# Mutating a minibinder against an HxlR family regulator

The target was an HxlR family transcriptional regulator from Alphaproteobacteria, possibly a single domain of it.

Target sequence: MSDFDDFDPACRDRLTALAQDMHQHGAEQDAPIRTIFGLLGDRWSMLILLLLDIGPFRHAELRRLLDRMSAEGGISQRVLTLKLRLLERNGIVLRSVSDDVPPKVGYALTPLGQELLLEAKRLLVWAQGRRNQIEKERALFDEHA

Starting binder sequence: SSREEVEEMARAAEGMSPEELRRMIREDRRELRRLLDEEEESEDDEDDEDLSEAIALYAEKLIILSLQLFRVSQQQ

Co-folded model of the target and the binder:
């Protein structure tokens, strides 16, 4: 069990400050890092980002697209609204309201959202390229379980 | 047959240059927008299953093309 005794005092102070910052900010339920990883692991949020890269789209258009592109059935209007609200709250999506009568609500990626989508695409491409390897390793494990 | 069309396009996209991918993305984005505008102007929901299917087809094609363009760009 090592402690920080092997580090010089300045390095030890920086490590202590980092640990305190991570405890304060990284442990919060609403911490941005937790939110971002949750978005990347959420099937609907990933597809919403991919569609908005094509977009912009209105709420009804997104729901119809998600319904048709899903093998398991559609997303409820309430769930879609909650996910779009989360994306908007974190600066990933821009919500706009038209001057029309009645007004029309639309969604588009922000510059921050475009950056997040690039990282999401990198992860997606990596996972797709490793699919056969992961399935093979899984089968090997299950054979010896 | 729209599923088959998407699968054939996905295979074809693997051989496309970045420039051809960008051209197809531009063309398909315009068509998707046109179809969405047509759907909005229609007040009769029951008659538009073919339109709805075409919209989904173009959205799927665009996602495939976008991912392939990203993939090719990473390989440079």
């Amino acid at each position: 069990m090592s402690d920080f005794d092997d580090f010089d005092p300045a390095c030890r102070d920086r490590l202590t400050a980092l640990a305190q910052d991570m405890h304060q900010h990284g442990a919060e339920q609403d911490a941005p890092i937790r939110t971002i990883f949750g978005l990347l692991g959420d099937r609907w949020s990933m597809l919403i980002l991919l569609l908005l890269d094509i977009g912009p789209f209105r709420h009804a258009e997104l729901r119809r697209l998600l319904d048709r592109m899903s093998a398991e059935g559609g997303i409820s209007q309430r769930v879609l609204t909650l996910k779009l609200r989360l994306l908007e709250r974190n600066g990933i999506v821009l919500r706009s309201v038209s001057d029309d009568v009645p007004p029309k609500v639309g969604y588009a990626l922000t510059p921050l959202g475009q950056e997040l989508l690039l990282e999401a695409k990198r992860l997606l491409v990596w996972a797709q390229g490793r699919r056969n390897q992961i399935e093979k390793e899984r089968a090997l494990f299950d054979e010896h379980a | 047959s729209s599923r088959e069309e998407v699968e054939e396009m996905a295979r074809a996209a693997e051989g496309m240059s970045p420039e051809e991918l960008r051209r197809m993305i531009r063309e398909d984005r315009r068509e998707l927008r046109r179809l969405l505008d047509e759907e909005e102007e229609s007040e009769d929901d029951e008659d538009d299953e073919d339109l709805s299917e075409a919209i989904a087809l173009y959205a799927e094609k665009l996602i495939i093309l976008s991912l392939q363009l990203f993939r090719v760009s990473q390989q440079q």

All structures and effects on binding were computed predictions, not measurements.

## 1. p.Glu39Tyr + p.Ser52Tyr + p.Ile55Phe + p.Leu62Tyr

In the starting binder, the first baseline, Glu39 on helix 2 formed a salt bridge with target Arg64. On helix 3, Ser52 hydrogen-bonded to target Arg68, Ile55 grazed target Leu65, and Leu62 rested against target Ile54. Placed in the baseline, these mutations shifted predicted binding unfavorably and were dropped.

Tyr39 and Tyr52 hydrogen-bonded to target Arg64, Phe55 met target Phe57 and Leu65, and Tyr62 hydrogen-bonded to target Asp53. However, salt bridges to target Arg64 and Lys104 disappeared, as did a hydrogen bond to the target Pro56 backbone. Those losses may have outweighed the gains.

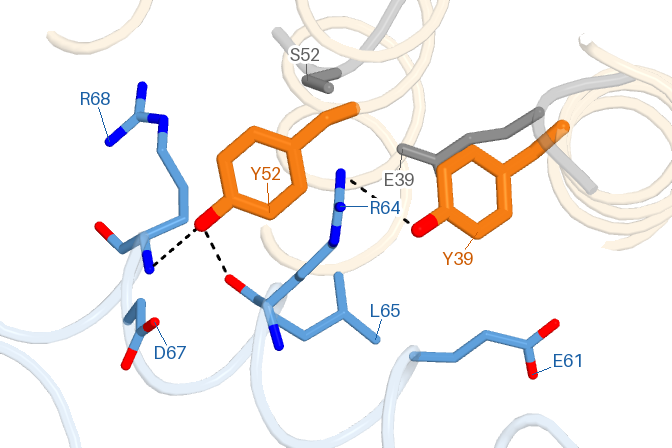
Binder p.Ser52Tyr + p.Glu39Tyr, with old side chains in gray, new ones in orange, and target Glu61, Arg64 and Arg68 in blue. In every panel, a dashed line is a polar contact in that particular model; the text goes by what most predictions agree on, which may be fewer bonds.

## 2. p.Arg29Trp + p.Leu32Glu + p.Leu36His + p.Phe70Gln

On helix 2, binder Arg29 hydrogen-bonded to the target Ile54 backbone, while Leu32 and Leu36 covered target Phe57. On helix 3, Phe70 lay across target Leu118, Lys121, Arg122 and Val125. The effect on modelled binding was strongly detrimental.

No reliable binding arrangement emerged. Polar replacements may have suited the hydrophobic ring of target Phe57 poorly.

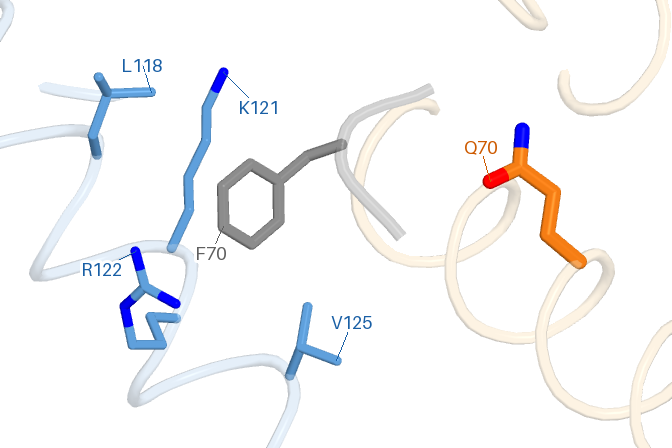
Binder p.Phe70Gln laid onto the baseline pose, with target Leu118, Lys121, Arg122 and Val125.

## 3. p.Leu36Asn + p.Glu39Val + p.Ser66Leu + p.Arg71Lys

Binder Leu36 touched target Phe57 and Glu61, and Glu39 paired with target Arg64. On helix 3, Ser66 hydrogen-bonded to target Asp53 and Lys121, and Arg71 to target Gln128. This mutant's predicted affinity sank far below the baseline.

Its placement was uncertain, so no single mutation could be blamed. Removing both a hydrophobic side chain and a paired charge from helix 2 may have contributed.

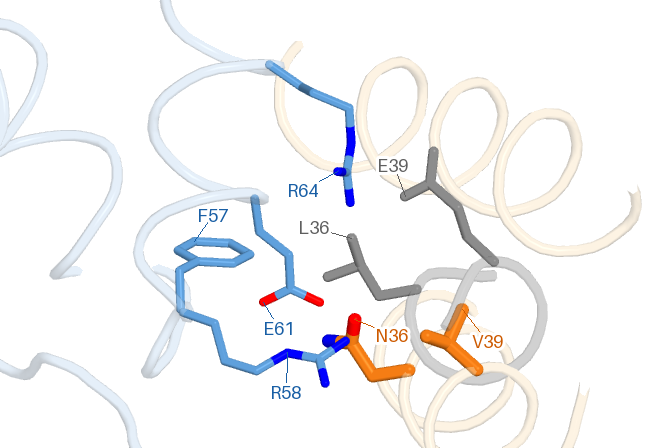
Binder p.Leu36Asn + p.Glu39Val with target Phe57, Glu61 and Arg64.

## 4. p.Ala59Glu + p.Ser66Lys + p.Phe70Leu

Binder Ala59, on helix 3, lightly touched target Leu51, Ile54, Leu65 and Met69. Ser66 and Phe70 both contacted target Lys121. Introduced into the baseline, the mutations shifted computed binding very unfavorably.

The binder found no dependable position. A carboxylate facing the hydrophobic patch around binder position 59 was a plausible cause, since burying an unpaired charge is costly.

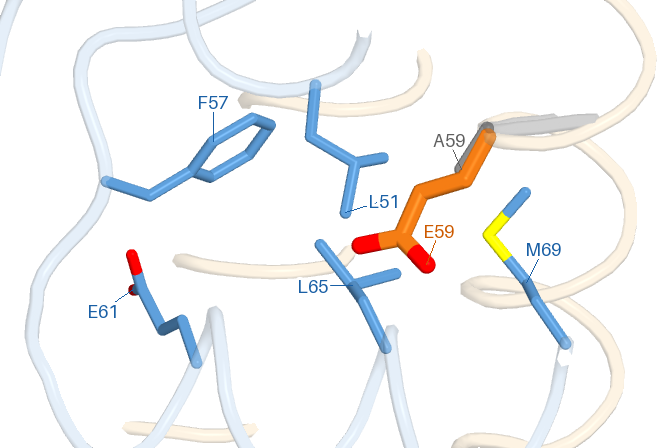
Binder p.Ala59Glu laid onto the baseline pose, with target Leu51, Leu65 and Met69.

## 5. p.Leu36His + p.Ala59Trp + p.Leu62Ile + p.Ile63Leu

Binder Ile63 nestled among target Leu50, Leu51, Ile54 and Met69, with Ala59 at the edge of that patch. Leu62 touched target Ile54, and Leu36 target Phe57. The predicted effect on binding was severely detrimental.

New contacts could not be assigned with confidence. Tryptophan may have been too bulky for the space alanine had occupied.

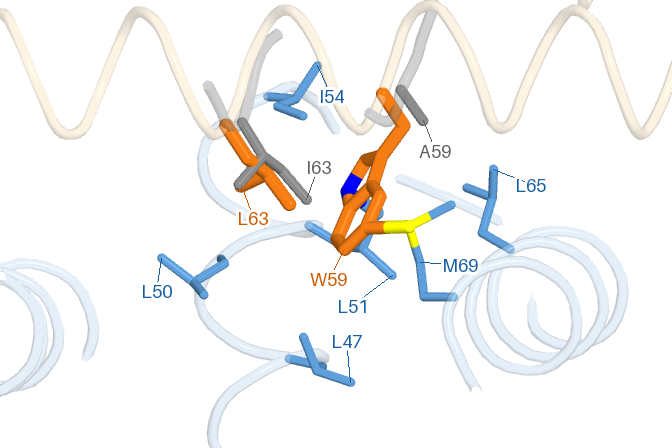
Binder p.Ile63Leu + p.Ala59Trp with target Leu50, Leu51, Ile54 and Met69.

## 6. p.Arg29Phe + p.Glu40Ser + p.Glu49Leu + p.Ala56Glu

Binder Arg29 bonded to the target Ile54 backbone, and Glu40, also on helix 2, paired with target Lys104. On helix 3, Glu49 brushed target Arg68 and Ala56 rested against it. The mutant's expected affinity fell far below the baseline.

Phe29 lay against target Ile54 and Gly55, but its ring could not supply the hydrogen bond. Ser40 and Leu49 made no lasting contact, while Glu56 still touched target Arg68. The lost polar contacts probably contributed.

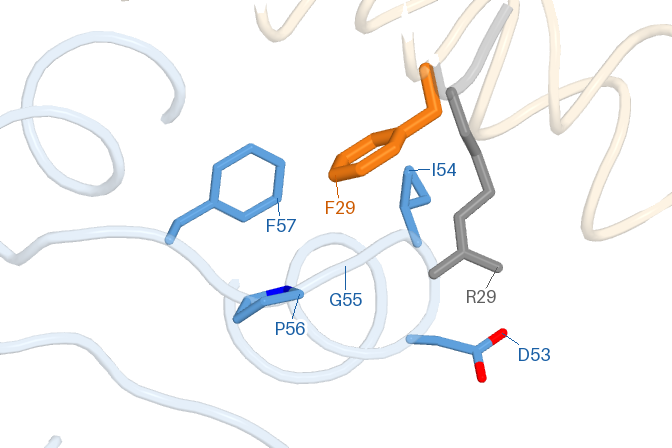
Binder p.Arg29Phe with target Asp53, Ile54 and Gly55.

## 7. p.Leu36Val + p.Phe70Trp + p.Arg71Tyr

Binder Leu36 covered target Phe57. Phe70 and Arg71 both touched target Val125, and Arg71 hydrogen-bonded to target Gln128. In the baseline, these mutations moved predicted binding sharply for the worse.

The modelled complex was too uncertain to show whether the shorter valine or the new aromatic side chains were responsible.

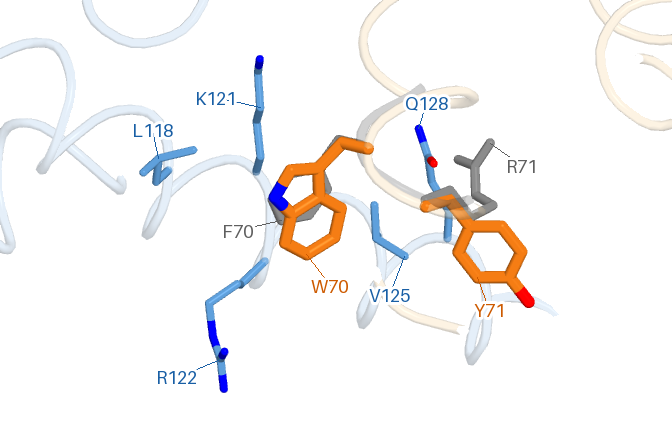
Binder p.Phe70Trp + p.Arg71Tyr with target Arg122, Val125 and Gln128.

## 8. p.Glu40Ala + p.Ala59Val + p.Glu60Asp + p.Ile63Val

Binder Glu40 paired with target Lys104, and Glu60 leaned on target Met69. Ile63 filled the hydrophobic patch that Ala59 skirted. The effect on computed binding was highly detrimental.

Val59 gained contact with target Leu65 and Met69, but Ala40 and Asp60 disengaged, and Val63 only grazed target Ile54 and Met69. The shortened side chains apparently lacked the reach of the originals.

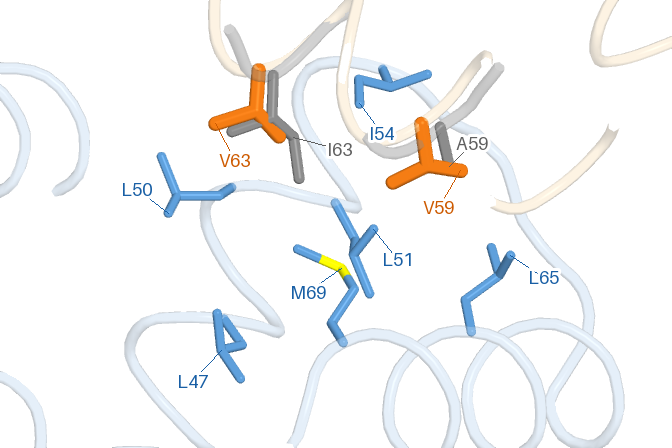
Binder p.Ile63Val + p.Ala59Val with target Leu51, Ile54, Leu65 and Met69.

## 9. p.Leu32Lys + p.Arg33Glu + p.Glu39Ala + p.Leu67Asn

Binder Arg33 bonded to the target Pro56 backbone and paired with target Glu61. Leu32 touched target Phe57, Glu39 target Arg64, and Leu67 target Lys121 and Leu124. This mutant's modelled affinity dropped far below the baseline.

No trustworthy pose resulted. Reversing the charge at binder position 33 may have turned attraction to target Glu61 into repulsion.

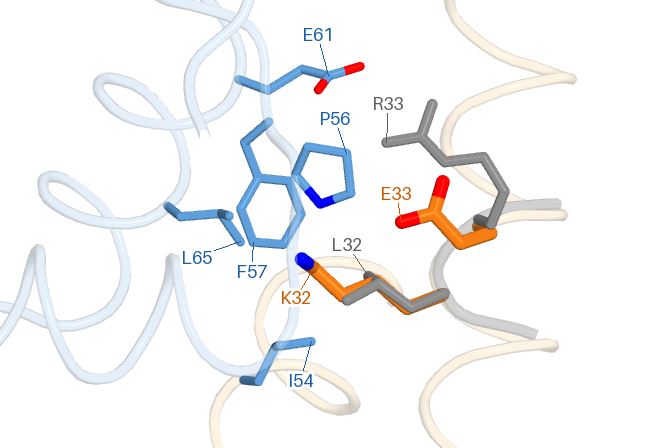
Binder p.Arg33Glu + p.Leu32Lys laid onto the baseline pose, with target Pro56, Phe57 and Glu61.

## 10. p.Arg29Val + p.Leu36Met + p.Glu39Ser

Along helix 2, binder Arg29 held the target Ile54 backbone, Leu36 touched target Phe57 and Glu61, and Glu39 paired with target Arg64. Added to the baseline, the mutations shifted predicted binding very unfavorably.

Met36 kept leucine's partners, but Val29 and Ser39 lost theirs. Binder Leu32 also left target Phe57, and Arg33 lost its backbone bond, suggesting a wider loosening of helix 2.

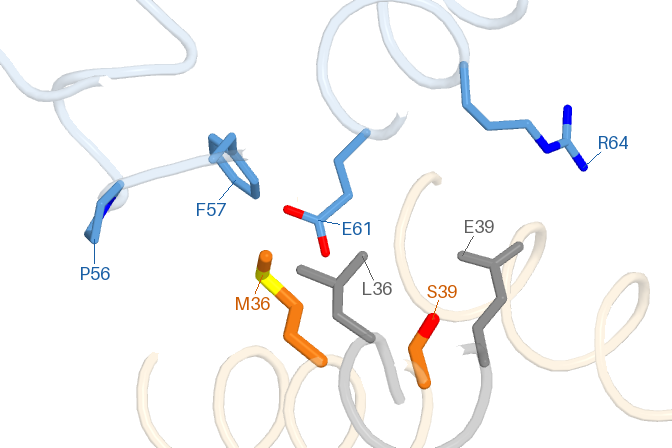
Binder p.Leu36Met + p.Glu39Ser with target Phe57, Glu61 and Arg64.

## 11. p.Ser66Leu + p.Phe70His + p.Gln74Glu

Binder Ser66 hydrogen-bonded to target Asp53 and Lys121, Phe70 spanned target Leu118, Lys121, Arg122 and Val125, and Gln74 skimmed target Arg122. The effect on predicted binding was favorable, and this mutant became the baseline.

Leu66 traded hydrogen bonds for packing against target Asp53 and Ile54. His70 touched target Lys121 and Arg122, bonding to the latter's backbone, and Glu74 formed a salt bridge with target Arg122. Added hydrophobic cover and charge pairing probably helped, although no mutation was tested alone.

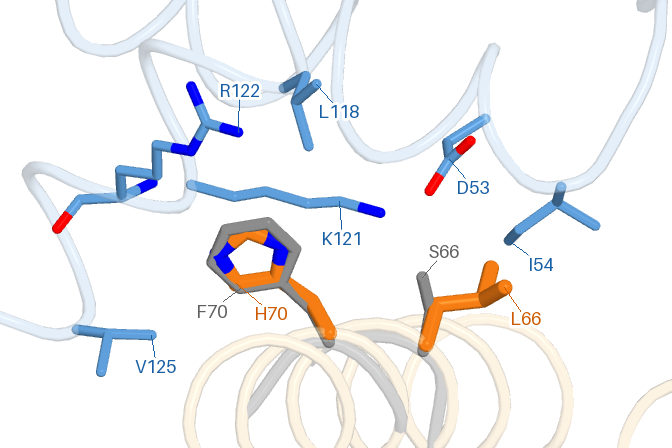
Binder p.Phe70His + p.Ser66Leu with target Asp53, Ile54, Lys121 and Arg122.

## 12. p.Leu36Arg + p.Ala59Leu + p.Leu62Met

Binder Leu36 rested on target Phe57 and Glu61, Ala59 bordered the hydrophobic patch, and Leu62 touched target Ile54. The mutant's computed affinity sank far below the new baseline.

Its docking remained unresolved. Crowding at binder position 59 was one possibility, even with a hydrophobic replacement.

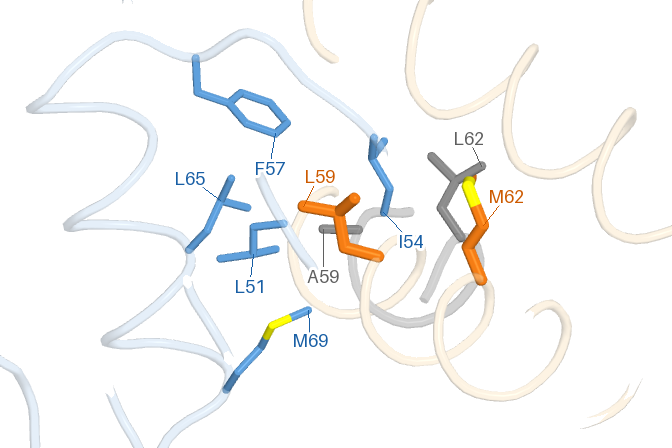
Binder p.Ala59Leu + p.Leu62Met with target Leu51, Ile54, Leu65 and Met69.

## 13. p.Leu36Tyr + p.Ile55Asp + p.Glu74Trp

Binder Leu36 covered target Phe57, Ile55 grazed target Leu65, and Glu74 paired with target Arg122. Placed in the baseline, these mutations shifted modelled binding heavily for the worse.

The binder could not be positioned reliably. Tryptophan could not preserve the salt bridge to target Arg122, which may have been part of the cost.

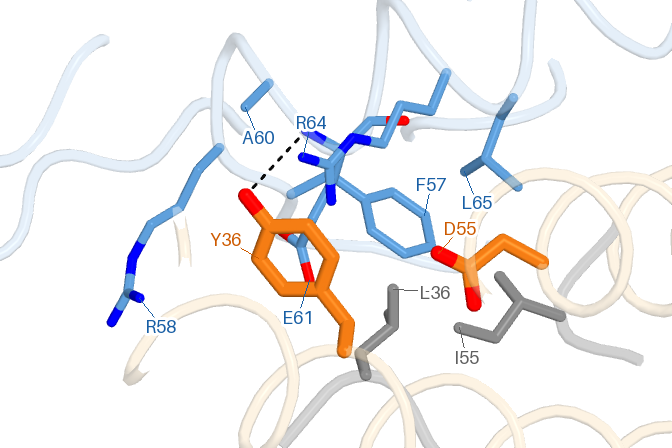
Binder p.Leu36Tyr + p.Ile55Asp with target Phe57, Glu61 and Leu65.

## 14. p.Arg29Tyr + p.Arg33Tyr + p.Asp47Gly + p.Leu67Phe

Binder Arg29 bonded to the backbone of target Asp53 and Ile54, and Arg33 engaged target Pro56 and Glu61. Leu67 touched target Lys121, while Asp47 had no stable partner. The predicted effect on binding was strongly detrimental.

No credible complex emerged. Losing both arginines may have released helix 2 from the target backbone.

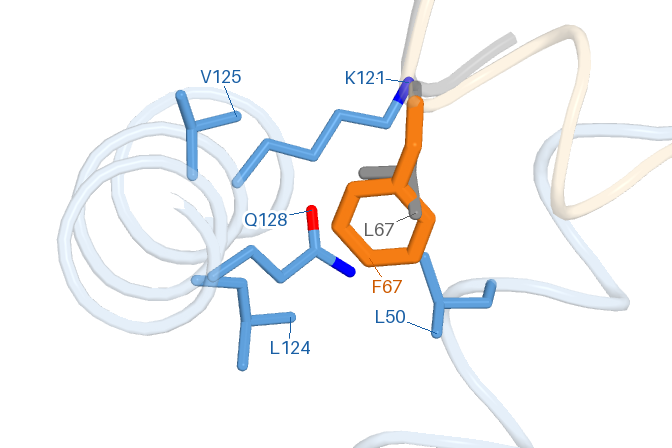
Binder p.Leu67Phe with target Lys121, Leu124 and Val125.

## 15. p.Asp47Gly + p.Ser52Ala + p.Ile55Ser + p.Glu60Gln

In this baseline, binder Asp47 and Ser52 made no persistent target contact. Ile55 brushed target Leu65, and Glu60 leaned on target Met69. The mutant's predicted affinity rose above the baseline, and all four mutations were carried forward.

Gly47 stayed unengaged, Ala52 grazed target Arg68, and Ser55 and Gln60 kept their predecessors' partners. Elsewhere, binder Leu32 settled against target Ile54, and Ala59 against target Leu65. Closer seating may have helped, but the mutated residues' own contacts did not explain the gain.

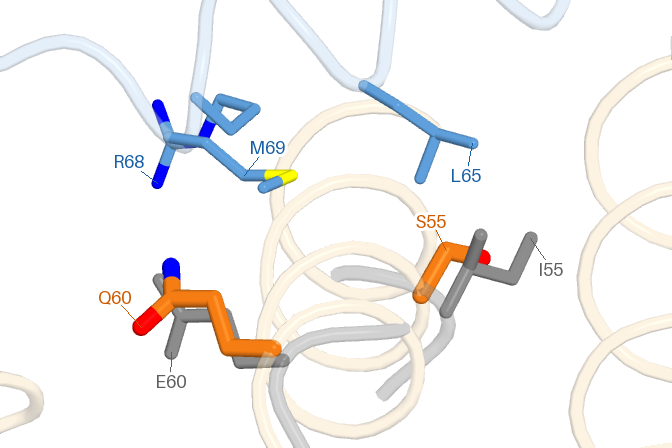
Binder p.Glu60Gln + p.Ile55Ser with target Leu65, Arg68 and Met69.

## 16. p.Glu40Lys + p.Ser55Ala + p.Leu62Gln + p.Leu66Ala

Binder Glu40 paired with target Lys104, Ser55 skimmed target Leu65, and Leu62 and Leu66 both covered target Ile54. In the updated baseline, the mutations shifted expected binding very unfavorably.

Lys40 sat near the positive charges of target Arg58 and Lys104. Ala55 and Gln62 kept the earlier contacts, but Ala66 no longer reached target Ile54. Repulsion and thinner hydrophobic packing were likely contributors.

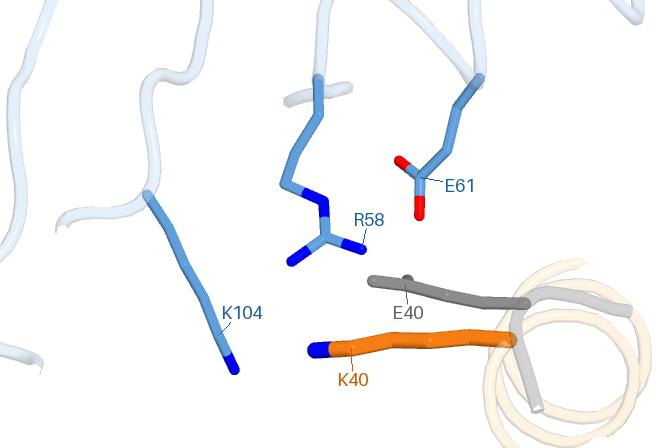
Binder p.Glu40Lys with target Arg58, Glu61 and Lys104.

## 17. p.Arg33Met + p.Glu40Asp + p.Glu53Lys + p.Ala59Ser

Binder Arg33 engaged target Pro56 and Glu61, and Glu40 paired with target Lys104. Binder Glu53 grazed target Arg68, and Ala59 rested on target Leu65. The effect on computed binding was severely detrimental.

Met33 touched target Phe57 but lacked arginine's polar bonds. Asp40 paired with target Arg58 and Arg64 instead of Lys104, Lys53 had no lasting partner, and Ser59 only skirted the hydrophobic patch. The new salt bridges apparently did not offset the losses.

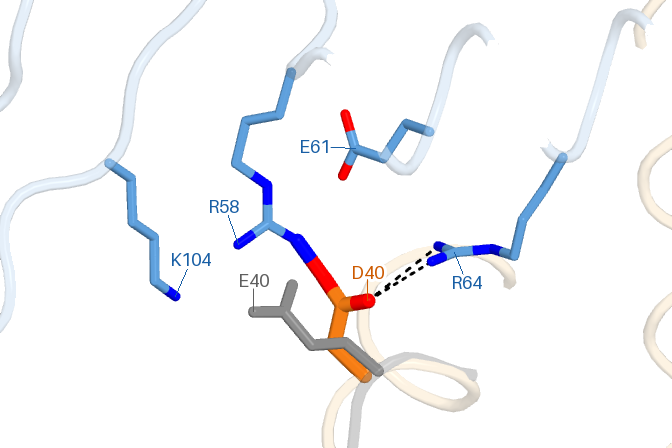
Binder p.Glu40Asp with target Arg58, Glu61, Arg64 and Lys104.

## Final design

Mutant 15 was the best overall, with predicted binding far better than that of the starting binder. It carried p.Asp47Gly + p.Ser52Ala + p.Ile55Ser + p.Glu60Gln + p.Ser66Leu + p.Phe70His + p.Gln74Glu, and its interface was modelled with confidence.

Final binder sequence: SSREEVEEMARAAEGMSPEELRRMIREDRRELRRLLDEEEESEDDEGDEDLAEASALYAQKLIILLLQLHRVSEQQ

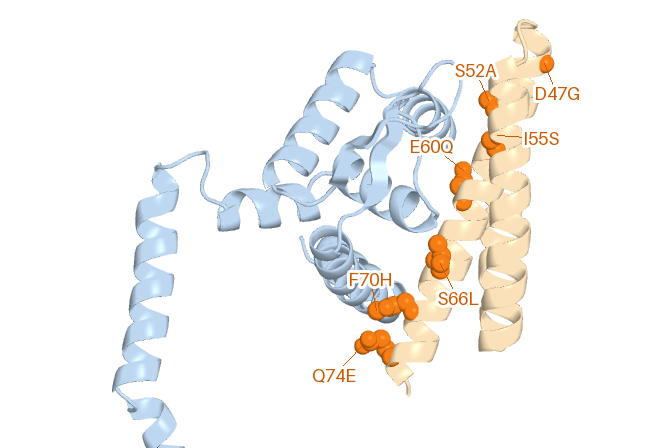
The final complex, with the target in pale blue, the binder in pale orange, and side chains that differ from the start as orange spheres.

## What the predictions favored

Mutations always came in groups, so preferences at single positions remained inferences.

On binder helix 2, the predictions favored leucines flanked by long, charged side chains. Leu32 and Leu36 covered target Phe57. Arg29 and Arg33 donated hydrogen bonds to the target backbone, and Arg33, Glu39 and Glu40 paired with target Glu61, Arg64 and Lys104, respectively.

On binder helix 3, they favored a closely fitted hydrophobic center: small Ala59 against target Leu65, Ile63 against target Leu50 and Leu51, and Leu62 and Leu66 over target Ile54. Farther along, Leu67 and His70 rested on target Lys121, Arg71 hydrogen-bonded to target Gln128, and acidic Glu74 paired with target Arg122. Peripheral binder positions 47, 52 and 55 accepted small residues.

The predictions disfavored combinations that replaced binder Leu36 or Ala59, altered Leu62 or Ile63, removed the interface arginines or glutamates of helix 2, or put a positive charge beside target Arg58 and Lys104.